The target is elongation factor 1-beta from Thermoplasmata.

Target sequence: MNALNAGLWGRDKMGEVSMTIRIMPDDAGMDMEKLKESVVKVLPDYAKLVGTEEKPIAFGLKALLVKIIMPDQSPDELIDKISTVEHVENAEIQDLSLI

Starting minibinder sequence: PSLMERVAEIAREVTEEFNGILDDLEVGDDYVIVRVTLTAEDGREVPITVDIMAEPLSPDYVLVRQLATGQGPGLLYEFAARLRDRVRELMAQ

All structures and binding effects described here were predicted by computation, and none were measured.

## Trial 1: Q66E, L67Y, P73K, R84Q

The first trial evaluated Q66E, L67Y, P73K and R84Q. This binder was predicted to bind more weakly than the starting design, which remained the parent sequence. Before the edits, Q66 paired its backbone with target L98, L67 lay against target D95, P73 touched target I79 and I93, and R84 formed a salt bridge with target D72. The variant could not be placed reliably. Neutral glutamine cannot keep that salt bridge, but any of the edits could have contributed.

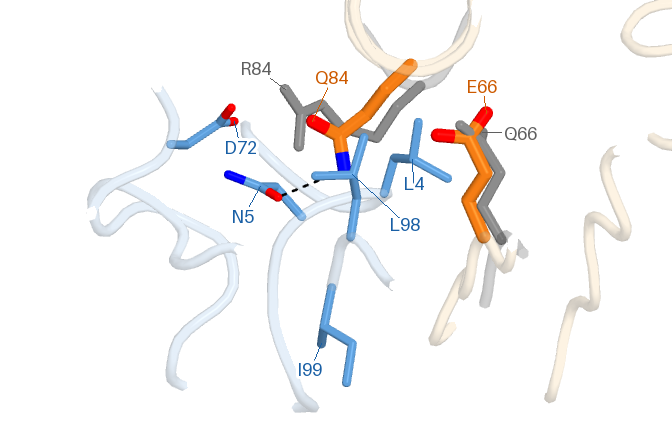
R84Q and Q66E near target D72, L98 and I99, with old side chains in gray, new ones in orange and target residues in blue. These views use one predicted model apiece and draw its polar contacts as dashes; the text counts only contacts that most of the models share.

## Trial 2: L67M, P73V

With L67M and P73V, the binder was expected to bind about as before. In a shifted pose, V73 kept proline's contacts with target I79 and I93 and added P75 and D76, while M67 only grazed target D95, L96 and S97. Another small nonpolar residue apparently could stand in for proline, but neither edit was kept.

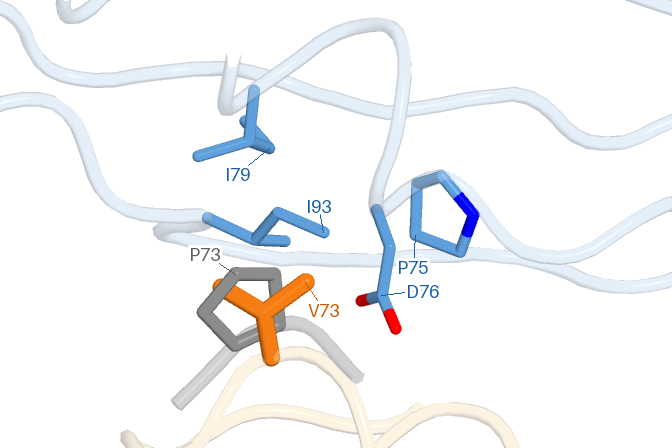
P73V with target P75, D76, I79 and I93.

## Trial 3: L57W, Y77N

L57W and Y77N in the binder were expected to lower affinity sharply and were dropped. L57 had only brushed target L8, whereas Y77 had nestled among target V17, D72, Q73, S74, P75 and L98, hydrogen bonding to D72 and the Q73 backbone. No dependable pose emerged, but small, polar asparagine probably could not fill the ring's place.

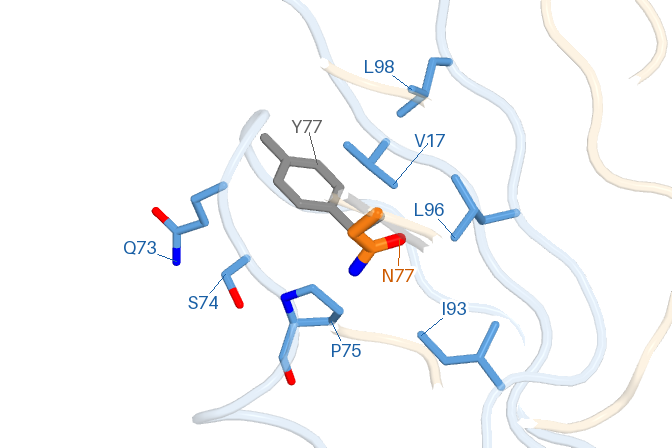
Y77N overlaid on the parent pose, with target V17, Q73, P75 and L98.

## Trial 4: Y77R, R84E

The binder was changed by Y77R and R84E. A large predicted impairment followed, and neither edit was retained. With the pose uncertain, chemistry suggested two causes: a flexible, charged chain replaced the ring beside target V17 and P75, and a negative charge replaced the salt bridge partner of the target's acidic D72.

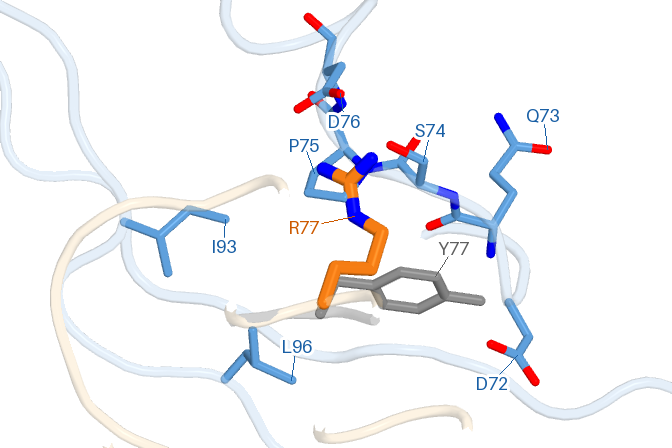
Y77R overlaid on the parent pose, with target D72, Q73, S74 and P75.

## Trial 5: R65V, L76H, A81L, R84H

This trial evaluated R65V, L76H, A81L and R84H. The binder was predicted to bind far more weakly than the parent sequence, had no clear pose and was discarded. L76 had rested on target I93 and L96, a greasy surface that may suit histidine poorly. At binder position 84, histidine also lacked arginine's reach and reliable charge for target D72. Neither effect could be separated from the other edits.

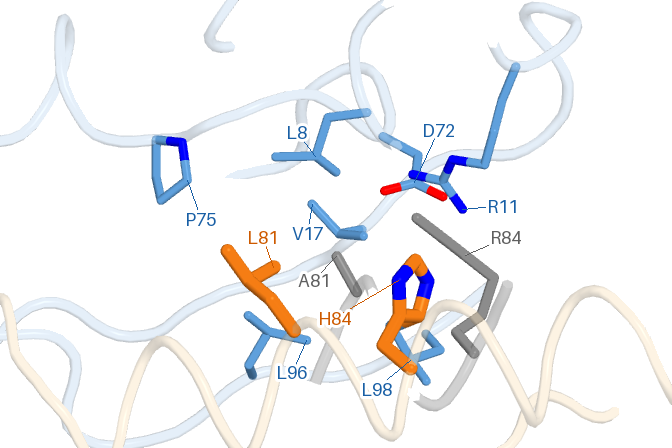
R84H and A81L with target V17, D72, P75 and L98.

## Trial 6: L57F, L67K, L76I, Y77F

With L57F, L67K, L76I and Y77F, the binder was expected to bind less avidly, so the parent sequence stood. Phenylalanine lacks the hydroxyl that Y77 offered near target D72 and Q73, and isoleucine changed the shape facing target I93 and L96. Without a trustworthy pose, the cause stayed unresolved.

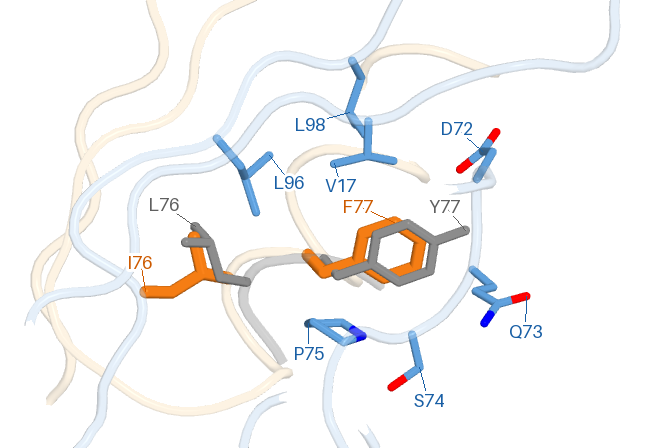
Y77F and L76I with target V17, D72, Q73 and L96.

## Trial 7: R65F, P73F

R65F and P73F in the binder were expected to leave affinity roughly intact. R65 had no stable partner, but F65 lay against target L96 and L98 and paired backbones with L96. F73 retained target I79 and I93 and reached E92. The binder also moved, pulling L67 off target D95, so gains and losses may have cancelled. Neither edit was carried forward.

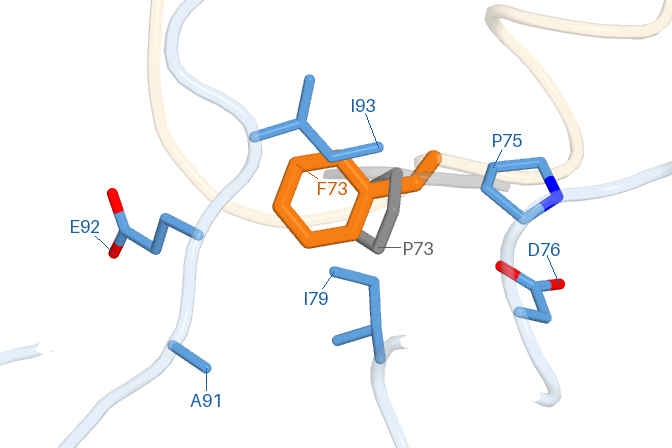
P73F with target I79, E92 and I93.

## Trial 8: Q66N, L67S, A68G, Y77F

The binder received Q66N, L67S, A68G and Y77F, with essentially no net effect on predicted binding. The pose shifted, and binder positions 66 and 68 lost their backbone hydrogen bonds to target L98 and L96. F77 kept tyrosine's packing partners without its hydrogen bonds, suggesting that the ring mattered more than the hydroxyl. The parent sequence stayed unchanged.

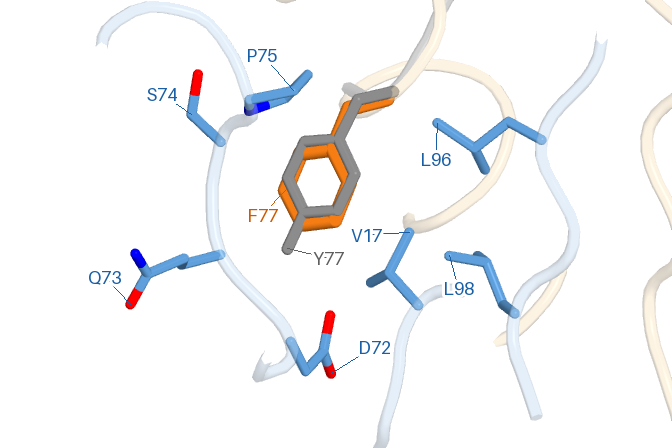
Y77F with target V17, D72, Q73, P75 and L98.

## Trial 9: Y77Q, A81F

Next came Y77Q and A81F. This binder was predicted to bind much more weakly than the parent sequence and was set aside. Glutamine can hydrogen bond but offers no ring to target V17 and P75, while phenylalanine may have crowded the spot where A81 skimmed target L98. No reliable pose was available to check either idea.

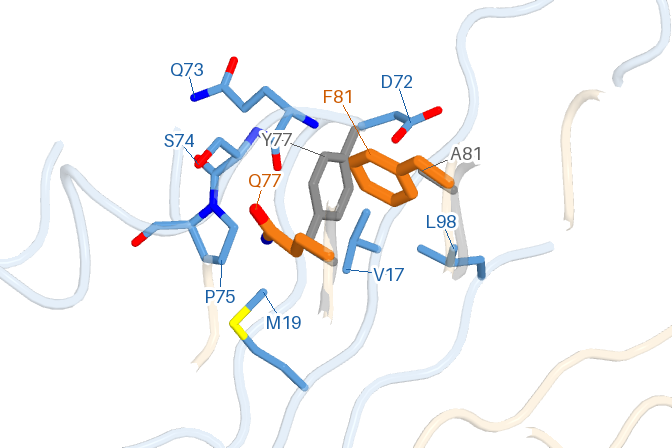
Y77Q and A81F overlaid on the parent pose, with target V17, D72, P75 and L98.

## Trial 10: A40D, Y61S, Q66Y, M91Q

With A40D, Y61S, Q66Y and M91Q, the binder was expected to bind far more avidly, and it became the parent sequence. Y66 kept the backbone hydrogen bond to target L98 and now packed against that leucine too. As the pose shifted, binder L63 and R65 met target I99, and R84 hydrogen bonded to its backbone.

S61 gave up tyrosine's contacts with target L8 and R11, L67 left target D95, and binder positions 40 and 91 still made no lasting contact. A closer fit around the target's C-terminus plausibly explained the gain, though no edit was tested alone.

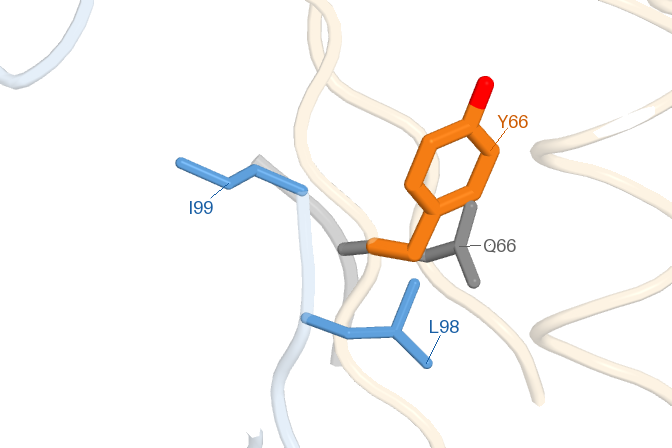
Q66Y with target L98 and I99.

## Trial 11: L57D, Y66L

L57D and Y66L in the binder were expected to lower affinity greatly and were not kept. The ring against target L98 was gone, and a charge replaced a leucine that had lightly touched target A6. Lost aromatic packing was one possible cause, but the variant's placement was too uncertain to tell.

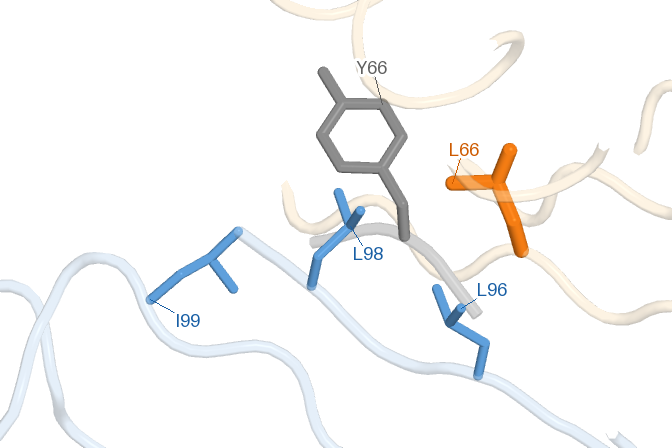
Y66L overlaid on the parent pose, with target L96, L98 and I99.

## Trial 12: L67Y, Y77I

The binder was changed by L67Y and Y77I. Predicted binding was heavily impaired, and both edits were dropped. In the altered pose, I77 touched only target P75 and L96, losing tyrosine's hydrogen bonds and its packing with V17, Q73, S74 and L98. Binder L76 also slid from target I93 to L96. New contacts, including Y67 against target D95, apparently could not compensate.

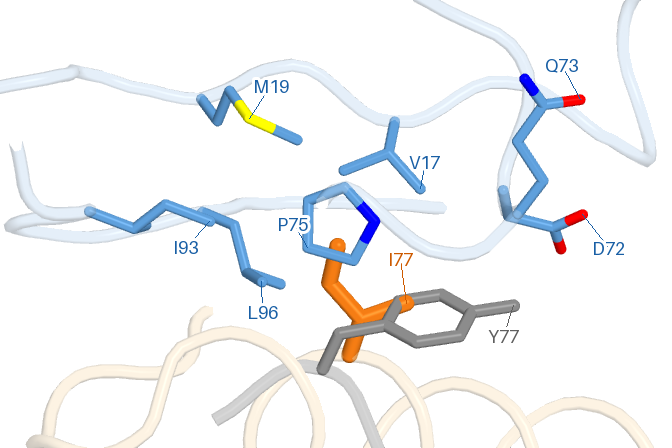
Y77I with target V17, D72, P75 and L96.

## Trial 13: E55D, L76E

This trial evaluated E55D and L76E. The binder was predicted to bind far more weakly than the parent sequence, which was retained. E55D shortened a side chain resting on target W9, and L76E put a charge where leucine had met target I93. Burying a carboxylate there would probably be costly, although no clear pose confirmed it.

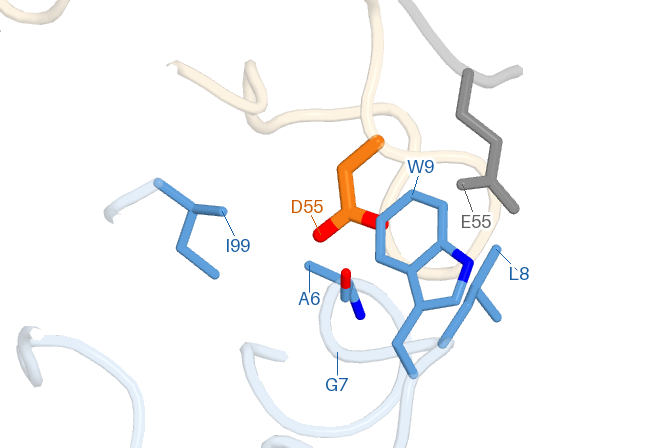
E55D overlaid on the parent pose, with target A6, L8 and W9.

## Trial 14: P73I, Y77I

With P73I and Y77I, the binder was expected to bind much less avidly, and it was discarded. Its pose was unresolved. Valine and phenylalanine had been tolerated at binder position 73, beside target I79 and I93, so suspicion fell mainly on losing the broad contacts of Y77, as in trial 12.

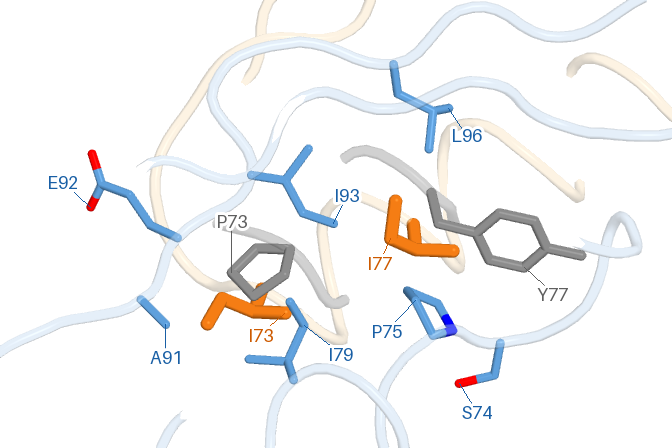
Y77I and P73I with target P75, I79, I93 and L96.

## Trial 15: S58I, G74N

S58I and G74N in the binder were expected to reduce affinity steeply and were left behind. N74 kept glycine's backbone hydrogen bond to target D76, packed against that residue and added a hydrogen bond to target S74. Binder position 58 had no steady partner either way. The pose moved and R65 lost target I99, but the contacts did not readily explain so large a drop.

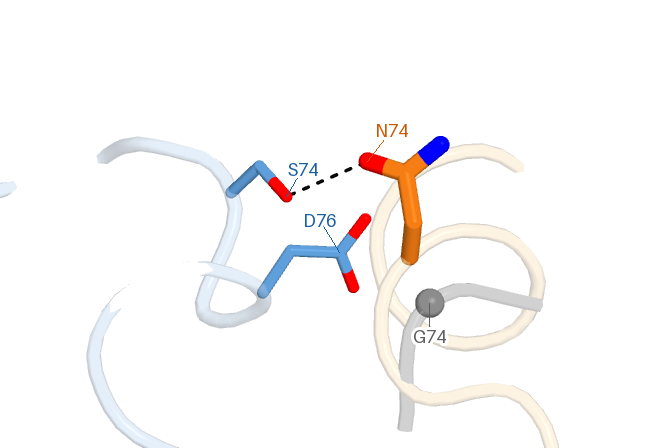
G74N with target S74 and D76.

## Trial 16: P73I, R84Y

The binder received P73I and R84Y. A large loss of predicted binding followed, leaving the parent sequence in place. R84 had bridged to target D72, leaned on L98 and I99, and hydrogen bonded to the I99 backbone. The variant had no dependable pose. Losing the positive charge was a plausible cause, though P73I may have contributed.

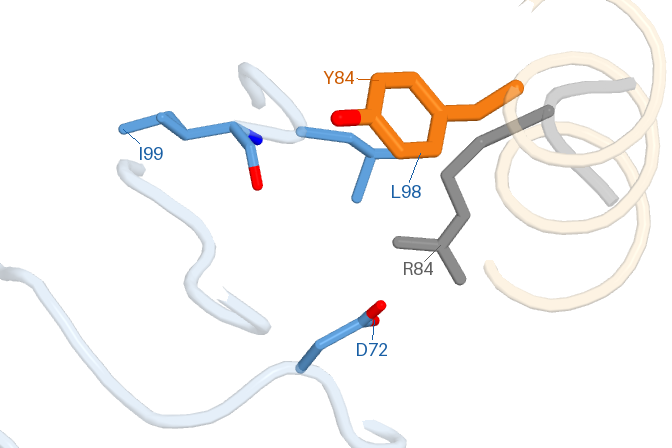
R84Y with target D72, L98 and I99.

## Trial 17: E55D, Y66F, A80D, R84V

E55D, Y66F, A80D and R84V were evaluated together. This binder was predicted to bind far more weakly than the parent sequence and was not kept. It could not be positioned with confidence, but valine cannot form a salt bridge with target D72, and A80D introduced a charge near hydrophobic target L98. Both seemed likelier causes than the two conservative edits.

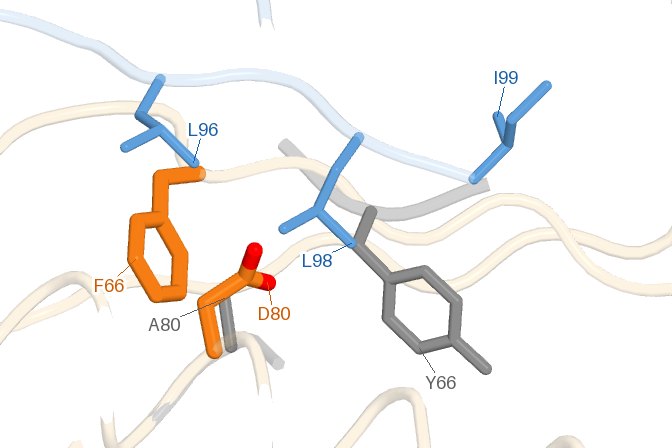
Y66F and A80D overlaid on the parent pose, with target L96, L98 and I99.

## Trial 18: D42E, G72K

With D42E and G72K, the binder was expected to bind more avidly, and both edits were kept. Neither loop position steadily touched the target before or after. Elsewhere, Y66 gained a backbone hydrogen bond to target S97, L67 returned to target D95, and Y77 hydrogen bonded to the backbone of target D72. The benefit was presumably indirect, perhaps through loop shape or lysine's attraction to this acidic surface.

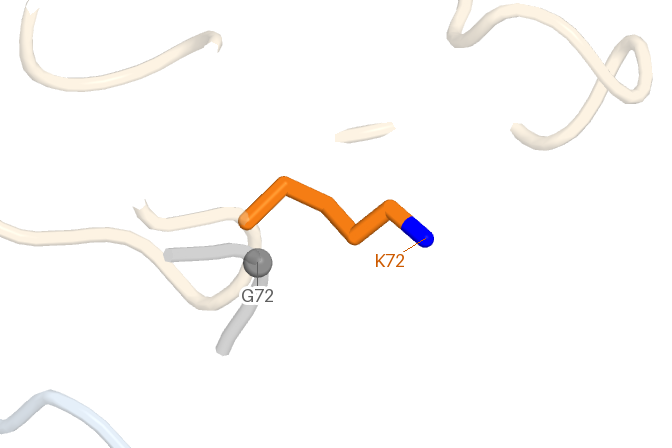
G72K in the binder, with no target residue close enough to draw.

## What this target wants from a binder

The best design came from trial 18. It carried A40D, D42E, Y61S, Q66Y, G72K and M91Q, and was predicted to bind far more strongly than the starting design, with a confidently modelled interface.

Final sequence: PSLMERVAEIAREVTEEFNGILDDLEVGDDYVIVRVTLTDEEGREVPITVDIMAEPLSPDSVLVRYLATGQKPGLLYEFAARLRDRVRELQAQ

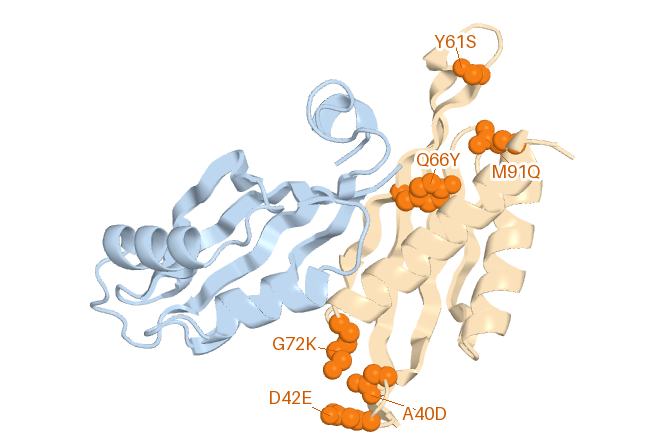
The final complex, with the target in pale blue, the binder in pale orange and side chains that differ from the start as orange spheres.

The predictions favored an aromatic ring at binder position 77, set among target V17, P75 and L98. Tyrosine added hydrogen bonds and phenylalanine was tolerated in one combination, but every variant with a nonaromatic residue there fared far worse. On the same helix, they favored arginine at 84 for target D72, leucine at 76 for target I93, and glycine at 74 beside target D76. Position 73 accepted proline, valine or phenylalanine against target I79 and I93.

Along the binder's strand, the favored design paired the backbones of Y66 and A68 with target L98 and L96, although trial 8 lost that pairing without a net predicted cost. Y66 also packed against L98, while binder L63, R65, R84 and R88 gathered around the target's terminal I99, and R65 formed a salt bridge with target D12.

Because edits always came in groups, these preferences remain inferences. The predictions argued against removing the ring at binder position 77, replacing R84, or putting acidic residues at 76 and 80, opposite the target's hydrophobic side chains.